The starting design is a nanobody that sits with all three CDR loops against a largely helical face of its target, the PTS glucose/sucrose transporter subunit IIB from Streptomycetaceae.

Target sequence: MASKAEKIVAGLGGLDNIEEVEGCITRLRTEVVDPSLVDEAALKAAGAHGVVKMGTAIQVVIGTDADPIAAEIEDLM

Starting nanobody: QLQLVESGGGLVQAGGSMRLSCAASRNTEYYIVGWHRQAPGKQRELVAKILGEFARYADSVKGRFTISRDNTKNTVYLQMNSLKVEDTAVYYCAASSHLRGEHYWGQGTQVTVSS

Here is the predicted structure of the unmutated complex.
Amino acid sequence: MASKAEKIVAGLGGLDNIEEVEGCITRLRTEVVDPSLVDEAALKAAGAHGVVKMGTAIQVVIGTDADPIAAEIEDLM
Amino acid sequence: QLQLVESGGGLVQAGGSMRLSCAASRNTEYYIVGWHRQAPGKQRELVAKILGEFARYADSVKGRFTISRDNTKNTVYLQMNSLKVEDTAVYYCAASSHLRGEHYWGQGTQVTVSS
Repeated sequence: MASKAEKIVAGLGGLDNIEEVEGCITRLRTEVVDPSLVDEAALKAAGAHGVVKMGTAIQVVIGTDADPIAAEIEDLM
Repeated sequence: QLQLVESGGGLVQAGGSMRLSCAASRNTEYYIVGWHRQAPGKQRELVAKILGEFARYADSVKGRFTISRDNTKNTVYLQMNSLKVEDTAVYYCAASSHLRGEHYWGQGTQVTVSS
């Protein structure tokens, strides 16, 4: 069974697709290499309440776990 | 608590291979599990880490080392190929969860690469 951080990484197109991640209250602010690899349905299945795509900037609304999830992903990067 | 026990270290010739095991006392699928190493007189450095299916490697070992996990055995492996004398170090297993605020270390296993 995959962790929430692992599921979010997969939904963002995999670890190599993530350039930056930062927690901001209830959302993850991310920069990705290829936005076409971002799977919004997978992110919602991982617990995202919303996904905002603006070019390579992807925001994932995940709730109050945003900071520790960002830290987990950053640690993995 | 989570206990980590490394095994598989020893003496190996340069160019050889060795596999390290990190046996955990319980499931680590929600933890970033990593291997670090410390050579005498040097600081501990990251070697490889894994969360689920996603793995990362230090540049110095990329292409030679592979981290993997077997969740049925609560064990994370480090396969080390094409070993060099500079890979000589004590290798430590670590597990961390930022969500839980938990960080654990094993006691280490010695790897010595002889020419």

All structures and binding changes here come from computational modelling, not measurement. Numbering runs sequentially along each chain rather than following an antibody scheme, and residues belong to the binder unless marked as the target's.

In CDR1, Glu29 and Tyr30 touch the target's N-terminus, while Ile32 rests on target Glu72, Asp75 and Leu76. In CDR2, Lys49 and Arg56 form salt bridges with target Asp75 and Asp16 respectively, Leu51 meets target Leu76, and Phe54 covers target Glu6, Val9, Ala10 and Leu15. In CDR3, Ser96 and His98 hydrogen-bond to target Asp75, and Leu99 lies against target Pro68. Each step is compared with the reference, the best design so far.

Step 1, Tyr30Thr + Gly52Asn, is predicted to impair binding. In the reference, Tyr30 leans on target Ser3 and Gly52 grazes target Glu6. The variant has no reliable pose, so either losing the ring or crowding the glycine's position could be responsible.

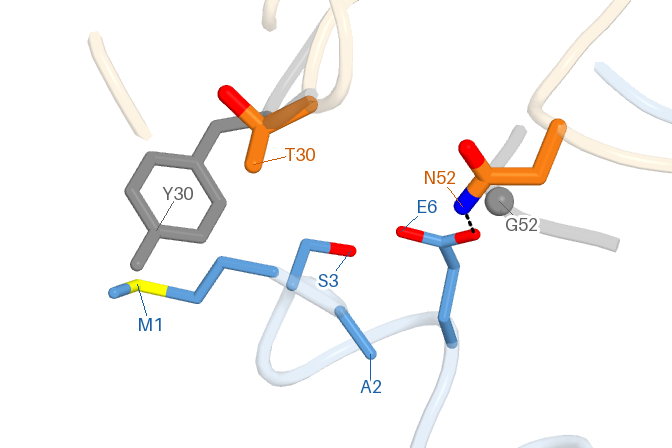
Tyr30Thr + Gly52Asn near target Ser3 and Glu6, with old side chains gray, new ones orange and target residues blue. The close-ups each come from a single predicted structure, whose polar contacts are dashed; the description keeps to bonds found in a majority of the models.

Step 2, Leu51Thr, is expected to reduce affinity sharply. The model cannot place this variant with confidence. Threonine is shorter and more polar than leucine, so it probably cannot maintain the hydrophobic contact with target Leu76.

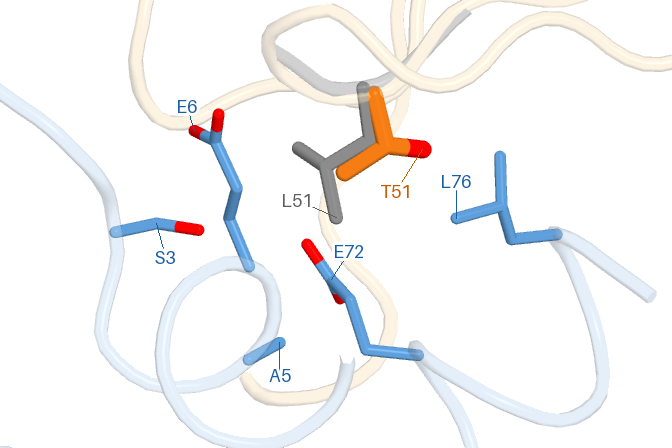
Leu51Thr overlaid on the reference pose, near target Glu6 and Leu76.

In step 3, Leu51Phe + Ala55Val is computed to be unfavorable, and no dependable pose emerges. Ala55 has no steady target contact, which points toward a poor fit of the larger ring beside target Leu76, although valine could also disturb CDR2.

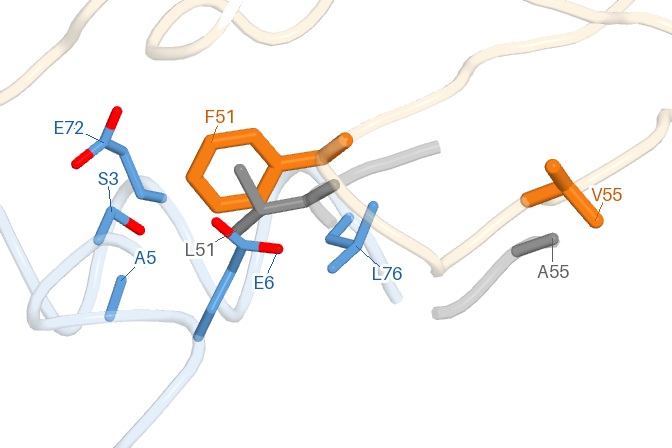
Leu51Phe + Ala55Val with target Glu6, Glu72 and Leu76.

Step 4, Glu53Ile, is predicted to improve binding and becomes the reference. Both residues hydrogen-bond to target Glu6 through their backbone, so the contacts do not explain the gain. Removing a negative charge near that glutamate may relieve repulsion.

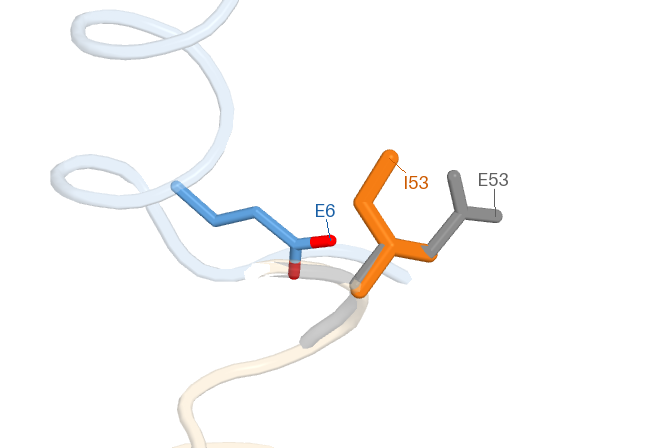
Glu53Ile beside target Glu6.

Step 5, Glu29Asp + Ser96Lys, is expected to enhance affinity greatly, and both mutations are kept. Ser96 only brushes target Asp75 in the current reference, whereas Lys96 forms a salt bridge with it. Asp29 holds on to target Met1 but loses the hydrogen bond to target Ala2. Contacts of Tyr30 with target Ala2 and Leu99 with target Asp65 also disappear. The new charge pair is a plausible explanation, though neither mutation is tested alone.

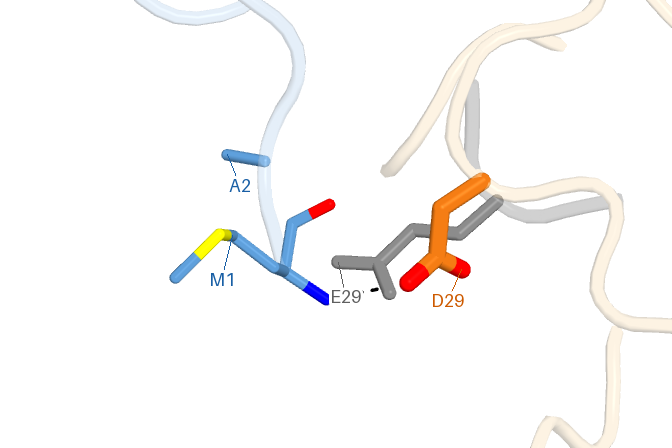
Glu29Asp beside target Met1 and Ala2.

For step 6, Leu51His + Ile53Asn, the predicted effect is strongly negative. Leu51 now lies against target Glu6 and Leu76, and Ile53 bonds to that same glutamate through its backbone. Making both positions polar may weaken hydrophobic packing, but there is no trustworthy pose to check.

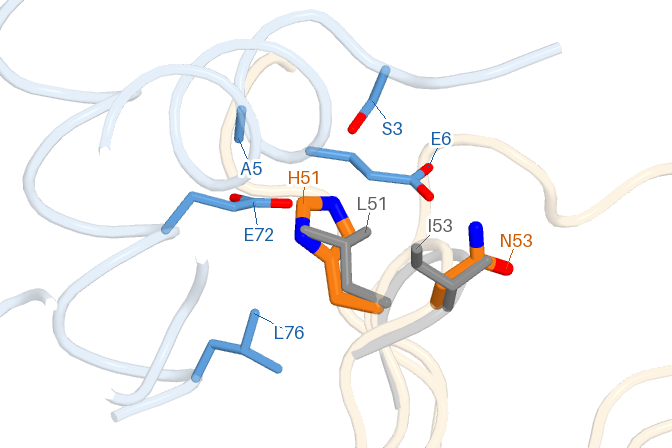
Leu51His + Ile53Asn on the reference pose, near target Glu6 and Leu76.

Step 7, Lys96Asn + Ser97Arg, is computed to be highly unfavorable, with an uncertain pose. Neutral asparagine cannot replace the salt bridge to target Asp75, and arginine adds bulk where Ser97 only skims target Glu72. Either could contribute.

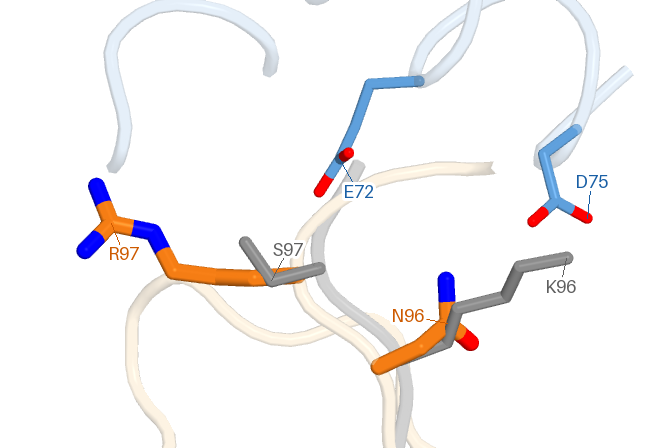
Lys96Asn + Ser97Arg on the reference pose, with target Glu72 and Asp75.

In step 8, Phe54Tyr + Leu99Val has a positive predicted effect, and the pair is carried forward. Tyr54 still covers target Glu6, Val9, Gly14 and Leu15, though no longer Ala10, and Val99 still meets target Pro68. Ile32 loses touch with target Leu76. These contacts offer no clear reason for the gain.

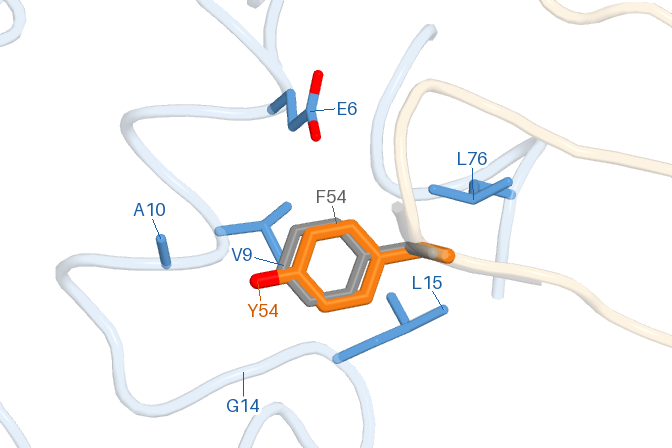
Phe54Tyr among target Glu6, Val9, Ala10, Gly14 and Leu15.

Step 9, Asp29Gly + His98Tyr, is expected to reduce affinity. Glycine gives up the hydrogen bond to the backbone of target Met1. Like histidine, Tyr98 hydrogen-bonds to target Asp75, and it also reaches target Pro68, but its backbone bond to target Glu72 is gone. The lost bonds may outweigh the added packing.

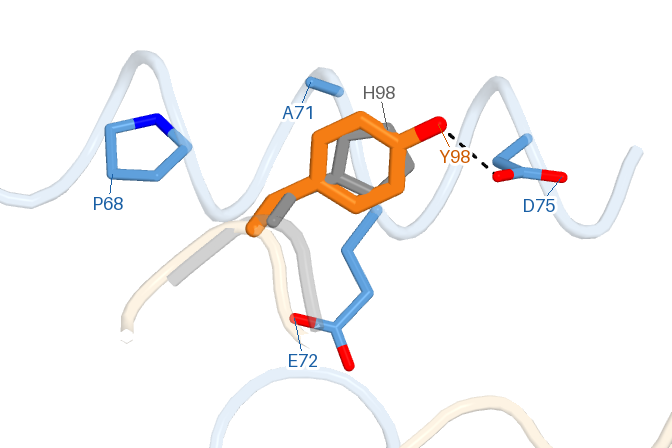
His98Tyr with target Pro68, Ala71, Glu72 and Asp75.

Step 10, Tyr30Phe + Ile53Leu, is predicted to impair binding severely. Leu53 retains the backbone bond to target Glu6, but Phe30 leaves target Ser3 and the pose shifts. Tyr31 picks up target Glu72 and Asp75, while Asp29 loses target Met1 and Ile32 loses target Glu72. Even conservative mutations can apparently rearrange an interface.

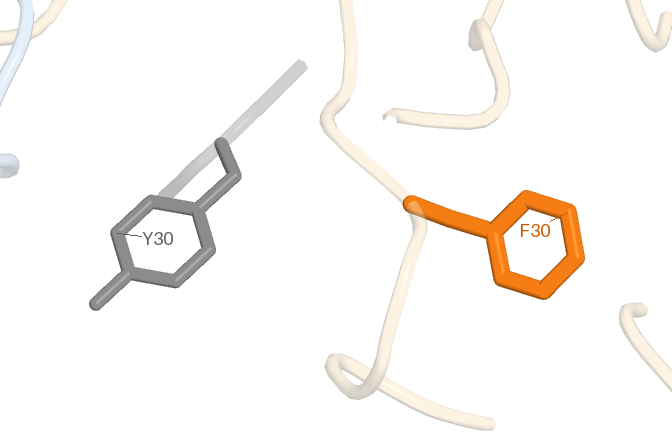
Tyr30Phe, with the reference binder laid onto the new pose.

For step 11, Arg56Glu + His98Thr, the predicted effect is large and negative. No pose is well supported. Glutamate puts a like charge where Arg56 pairs with target Asp16, and threonine may not reproduce histidine's fit against target Ala71, Glu72 and Asp75.

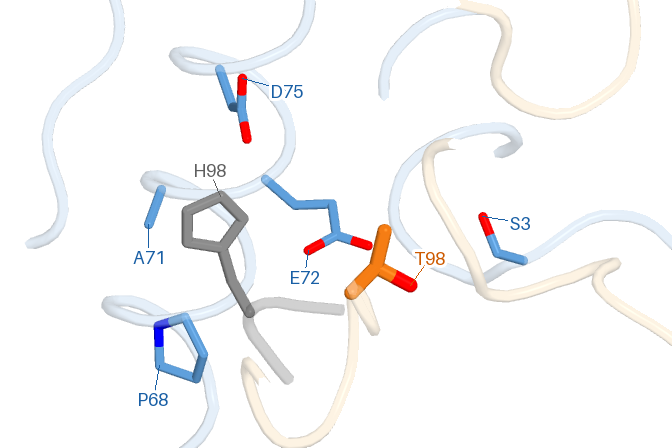
His98Thr on the reference pose, near target Ala71, Glu72 and Asp75.

Step 12, His98Ile, is computed to be very unfavorable. The variant cannot be placed reliably, but the likely problem is a branched, nonpolar side chain that cannot take over histidine's hydrogen bond to target Asp75.

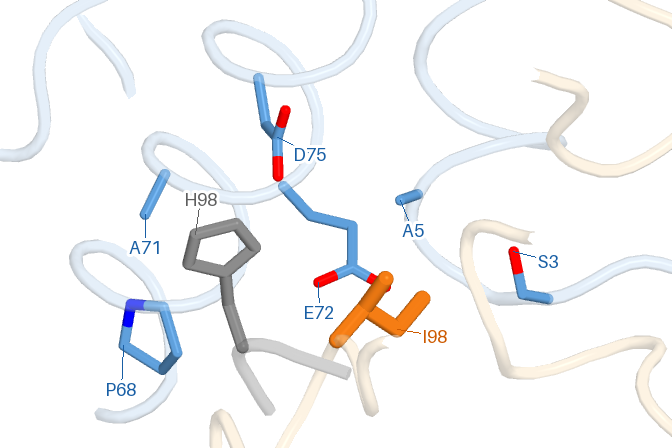
His98Ile overlaid on the reference pose, beside target Glu72 and Asp75.

In step 13, Ile32Glu + Lys96Asn is expected to reduce affinity substantially. Ile32 rests on target Glu72 and Asp75, and Lys96 pairs with the latter. Adding an acid while removing a base probably makes this patch repulsive, although the new pose is unresolved.

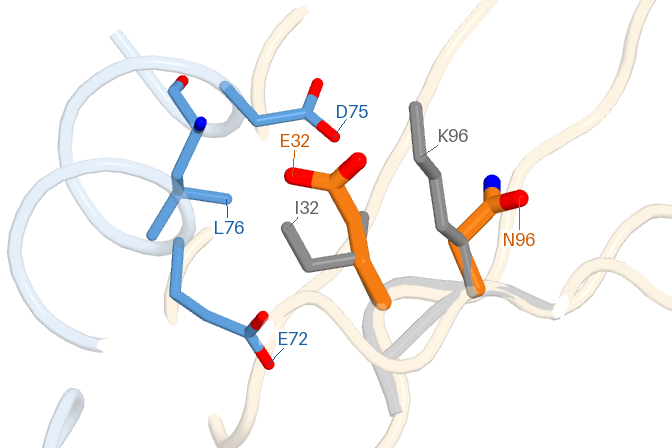
Ile32Glu + Lys96Asn on the reference pose, with target Glu72, Asp75 and Leu76.

Step 14, Asp29Glu + His98Ala, has a strongly negative predicted effect and yields no convincing pose. Glu29 contacts target Met1 in earlier designs, so suspicion leans toward alanine, whose side chain cannot bond to target Asp75. The pairing leaves this unproven.

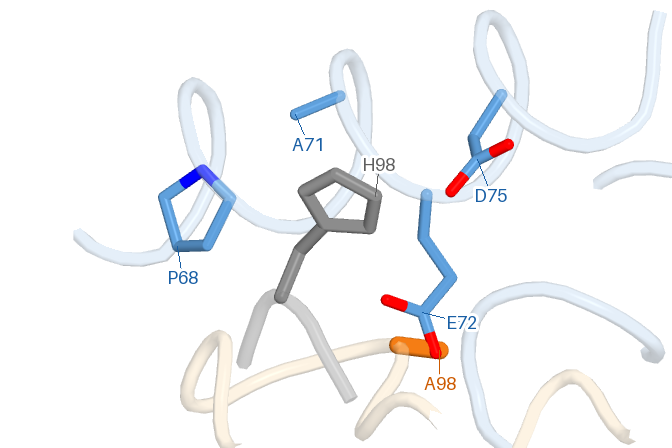
His98Ala on the reference pose, near target Ala71, Glu72 and Asp75.

Step 15, Gly52Thr, is predicted to impair binding markedly. Where glycine hardly reaches target Glu6, threonine hydrogen-bonds to it and touches target Met1 and Ala2. Its neighbors gain contacts too, but Asp29 loses target Met1 and Lys49 loses target Leu76. A side chain here may displace better interactions or strain the loop, so more contacts need not mean a better interface.

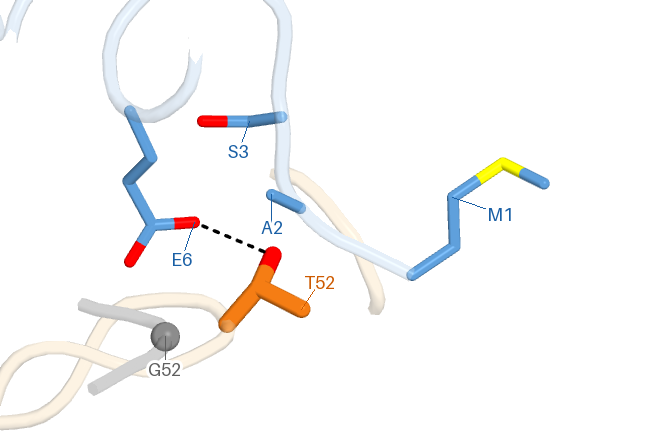
Gly52Thr with target Met1, Ala2, Ser3 and Glu6.

Step 16, Leu51Phe + Val99Ile, is computed to be strongly unfavorable. Phe51 extends from target Leu76 to Ala5, Glu6 and Glu72, and Ile99 adds target Ile69 to Pro68. The added contacts do not explain the loss, but both Phe51 variants fare worse, suggesting that the ring is too bulky.

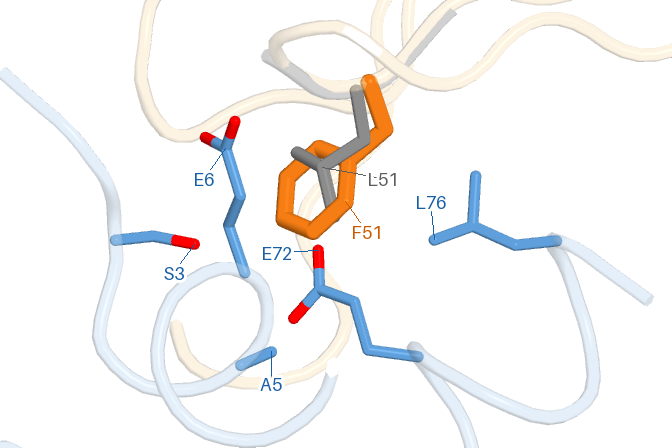
Leu51Phe among target Ala5, Glu6, Glu72 and Leu76.

In step 17, Asp29Arg + Gly52Asp is expected to reduce affinity steeply. With no settled pose, the causes are conjecture: arginine may disrupt the contact with target Met1, and aspartate brings both bulk and negative charge toward target Glu6.

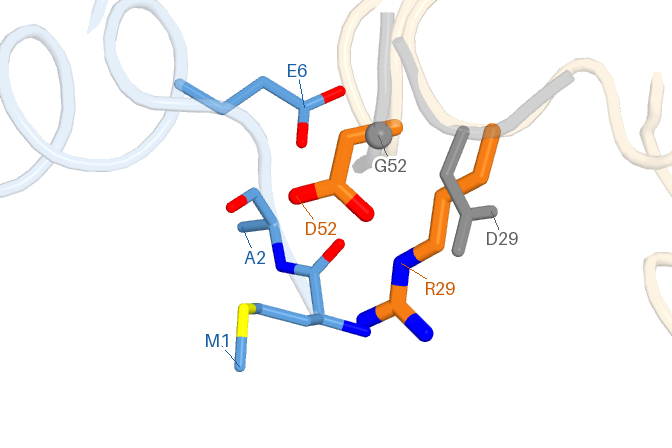
Asp29Arg + Gly52Asp on the reference pose, near target Met1, Ala2 and Glu6.

Step 18, His98Ser, is predicted to leave binding about the same, and the reference keeps histidine. Serine packs less widely but preserves both the backbone bond to target Glu72 and the hydrogen bond to target Asp75. Elsewhere, Ile32 and Val99 gain contacts while Lys49 loses its salt bridge. Hydrogen bonding seems to matter more than size at position 98.

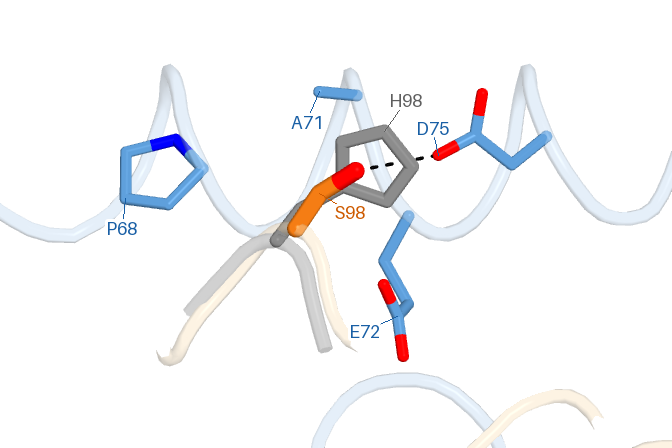
His98Ser with target Ala71, Glu72 and Asp75.

For step 19, Asp29Tyr + Arg56Gly, the predicted effect is heavily negative. Tyr29 touches target Met1 without the hydrogen bond, and glycine gives up arginine's packing on target Leu15 and salt bridge with target Asp16. Lys49 also loses its salt bridge to target Asp75. These losses plausibly add up.

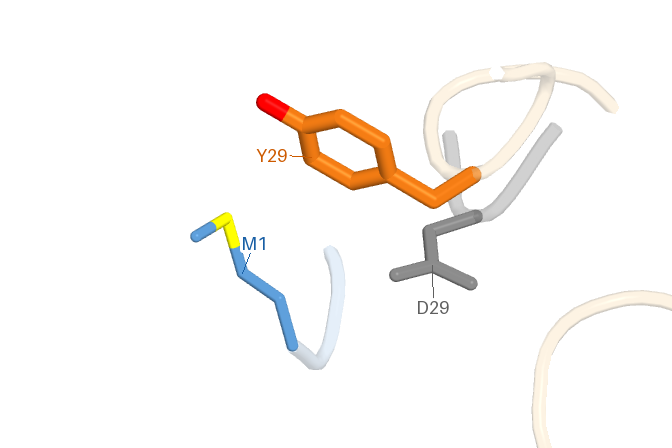
Asp29Tyr beside target Met1.

The best design overall is the reference from step 8, carrying Glu29Asp + Glu53Ile + Phe54Tyr + Ser96Lys + Leu99Val. Its interface is modelled with confidence, and it is predicted to bind far better than the start.

Final sequence: QLQLVESGGGLVQAGGSMRLSCAASRNTDYYIVGWHRQAPGKQRELVAKILGIYARYADSVKGRFTISRDNTKNTVYLQMNSLKVEDTAVYYCAAKSHVRGEHYWGQGTQVTVSS

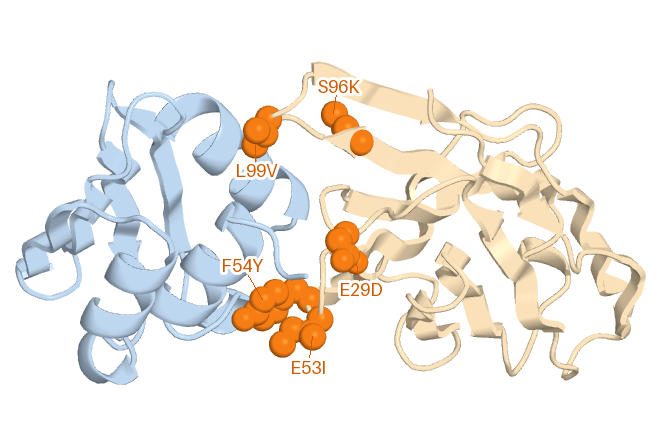
The final complex, with the target pale blue, the binder pale orange and side chains that differ from the start as orange spheres.

The predictions favor a binder that meets this acidic surface with positive charges and hydrogen-bond donors. Target Asp75 is the hub, engaged by Lys49, Lys96 and either histidine or serine at position 98, while Arg56 pairs with target Asp16. Well-fitted packing completes the interface: Leu51 on target Leu76, Ile32 along the same helix, an aromatic ring at 54 over target Val9 and Leu15, and a compact aliphatic residue at 99 on target Pro68. Isoleucine is preferred to glutamate at 53, and Asp29 and Tyr30 hold the target's N-terminus.

The predictions argue against replacing Gly52, putting a polar or aromatic residue at 51, or making position 98 nonpolar. They also disfavor adding acids or removing bases near the target's carboxylates, though that evidence comes mostly from paired mutations.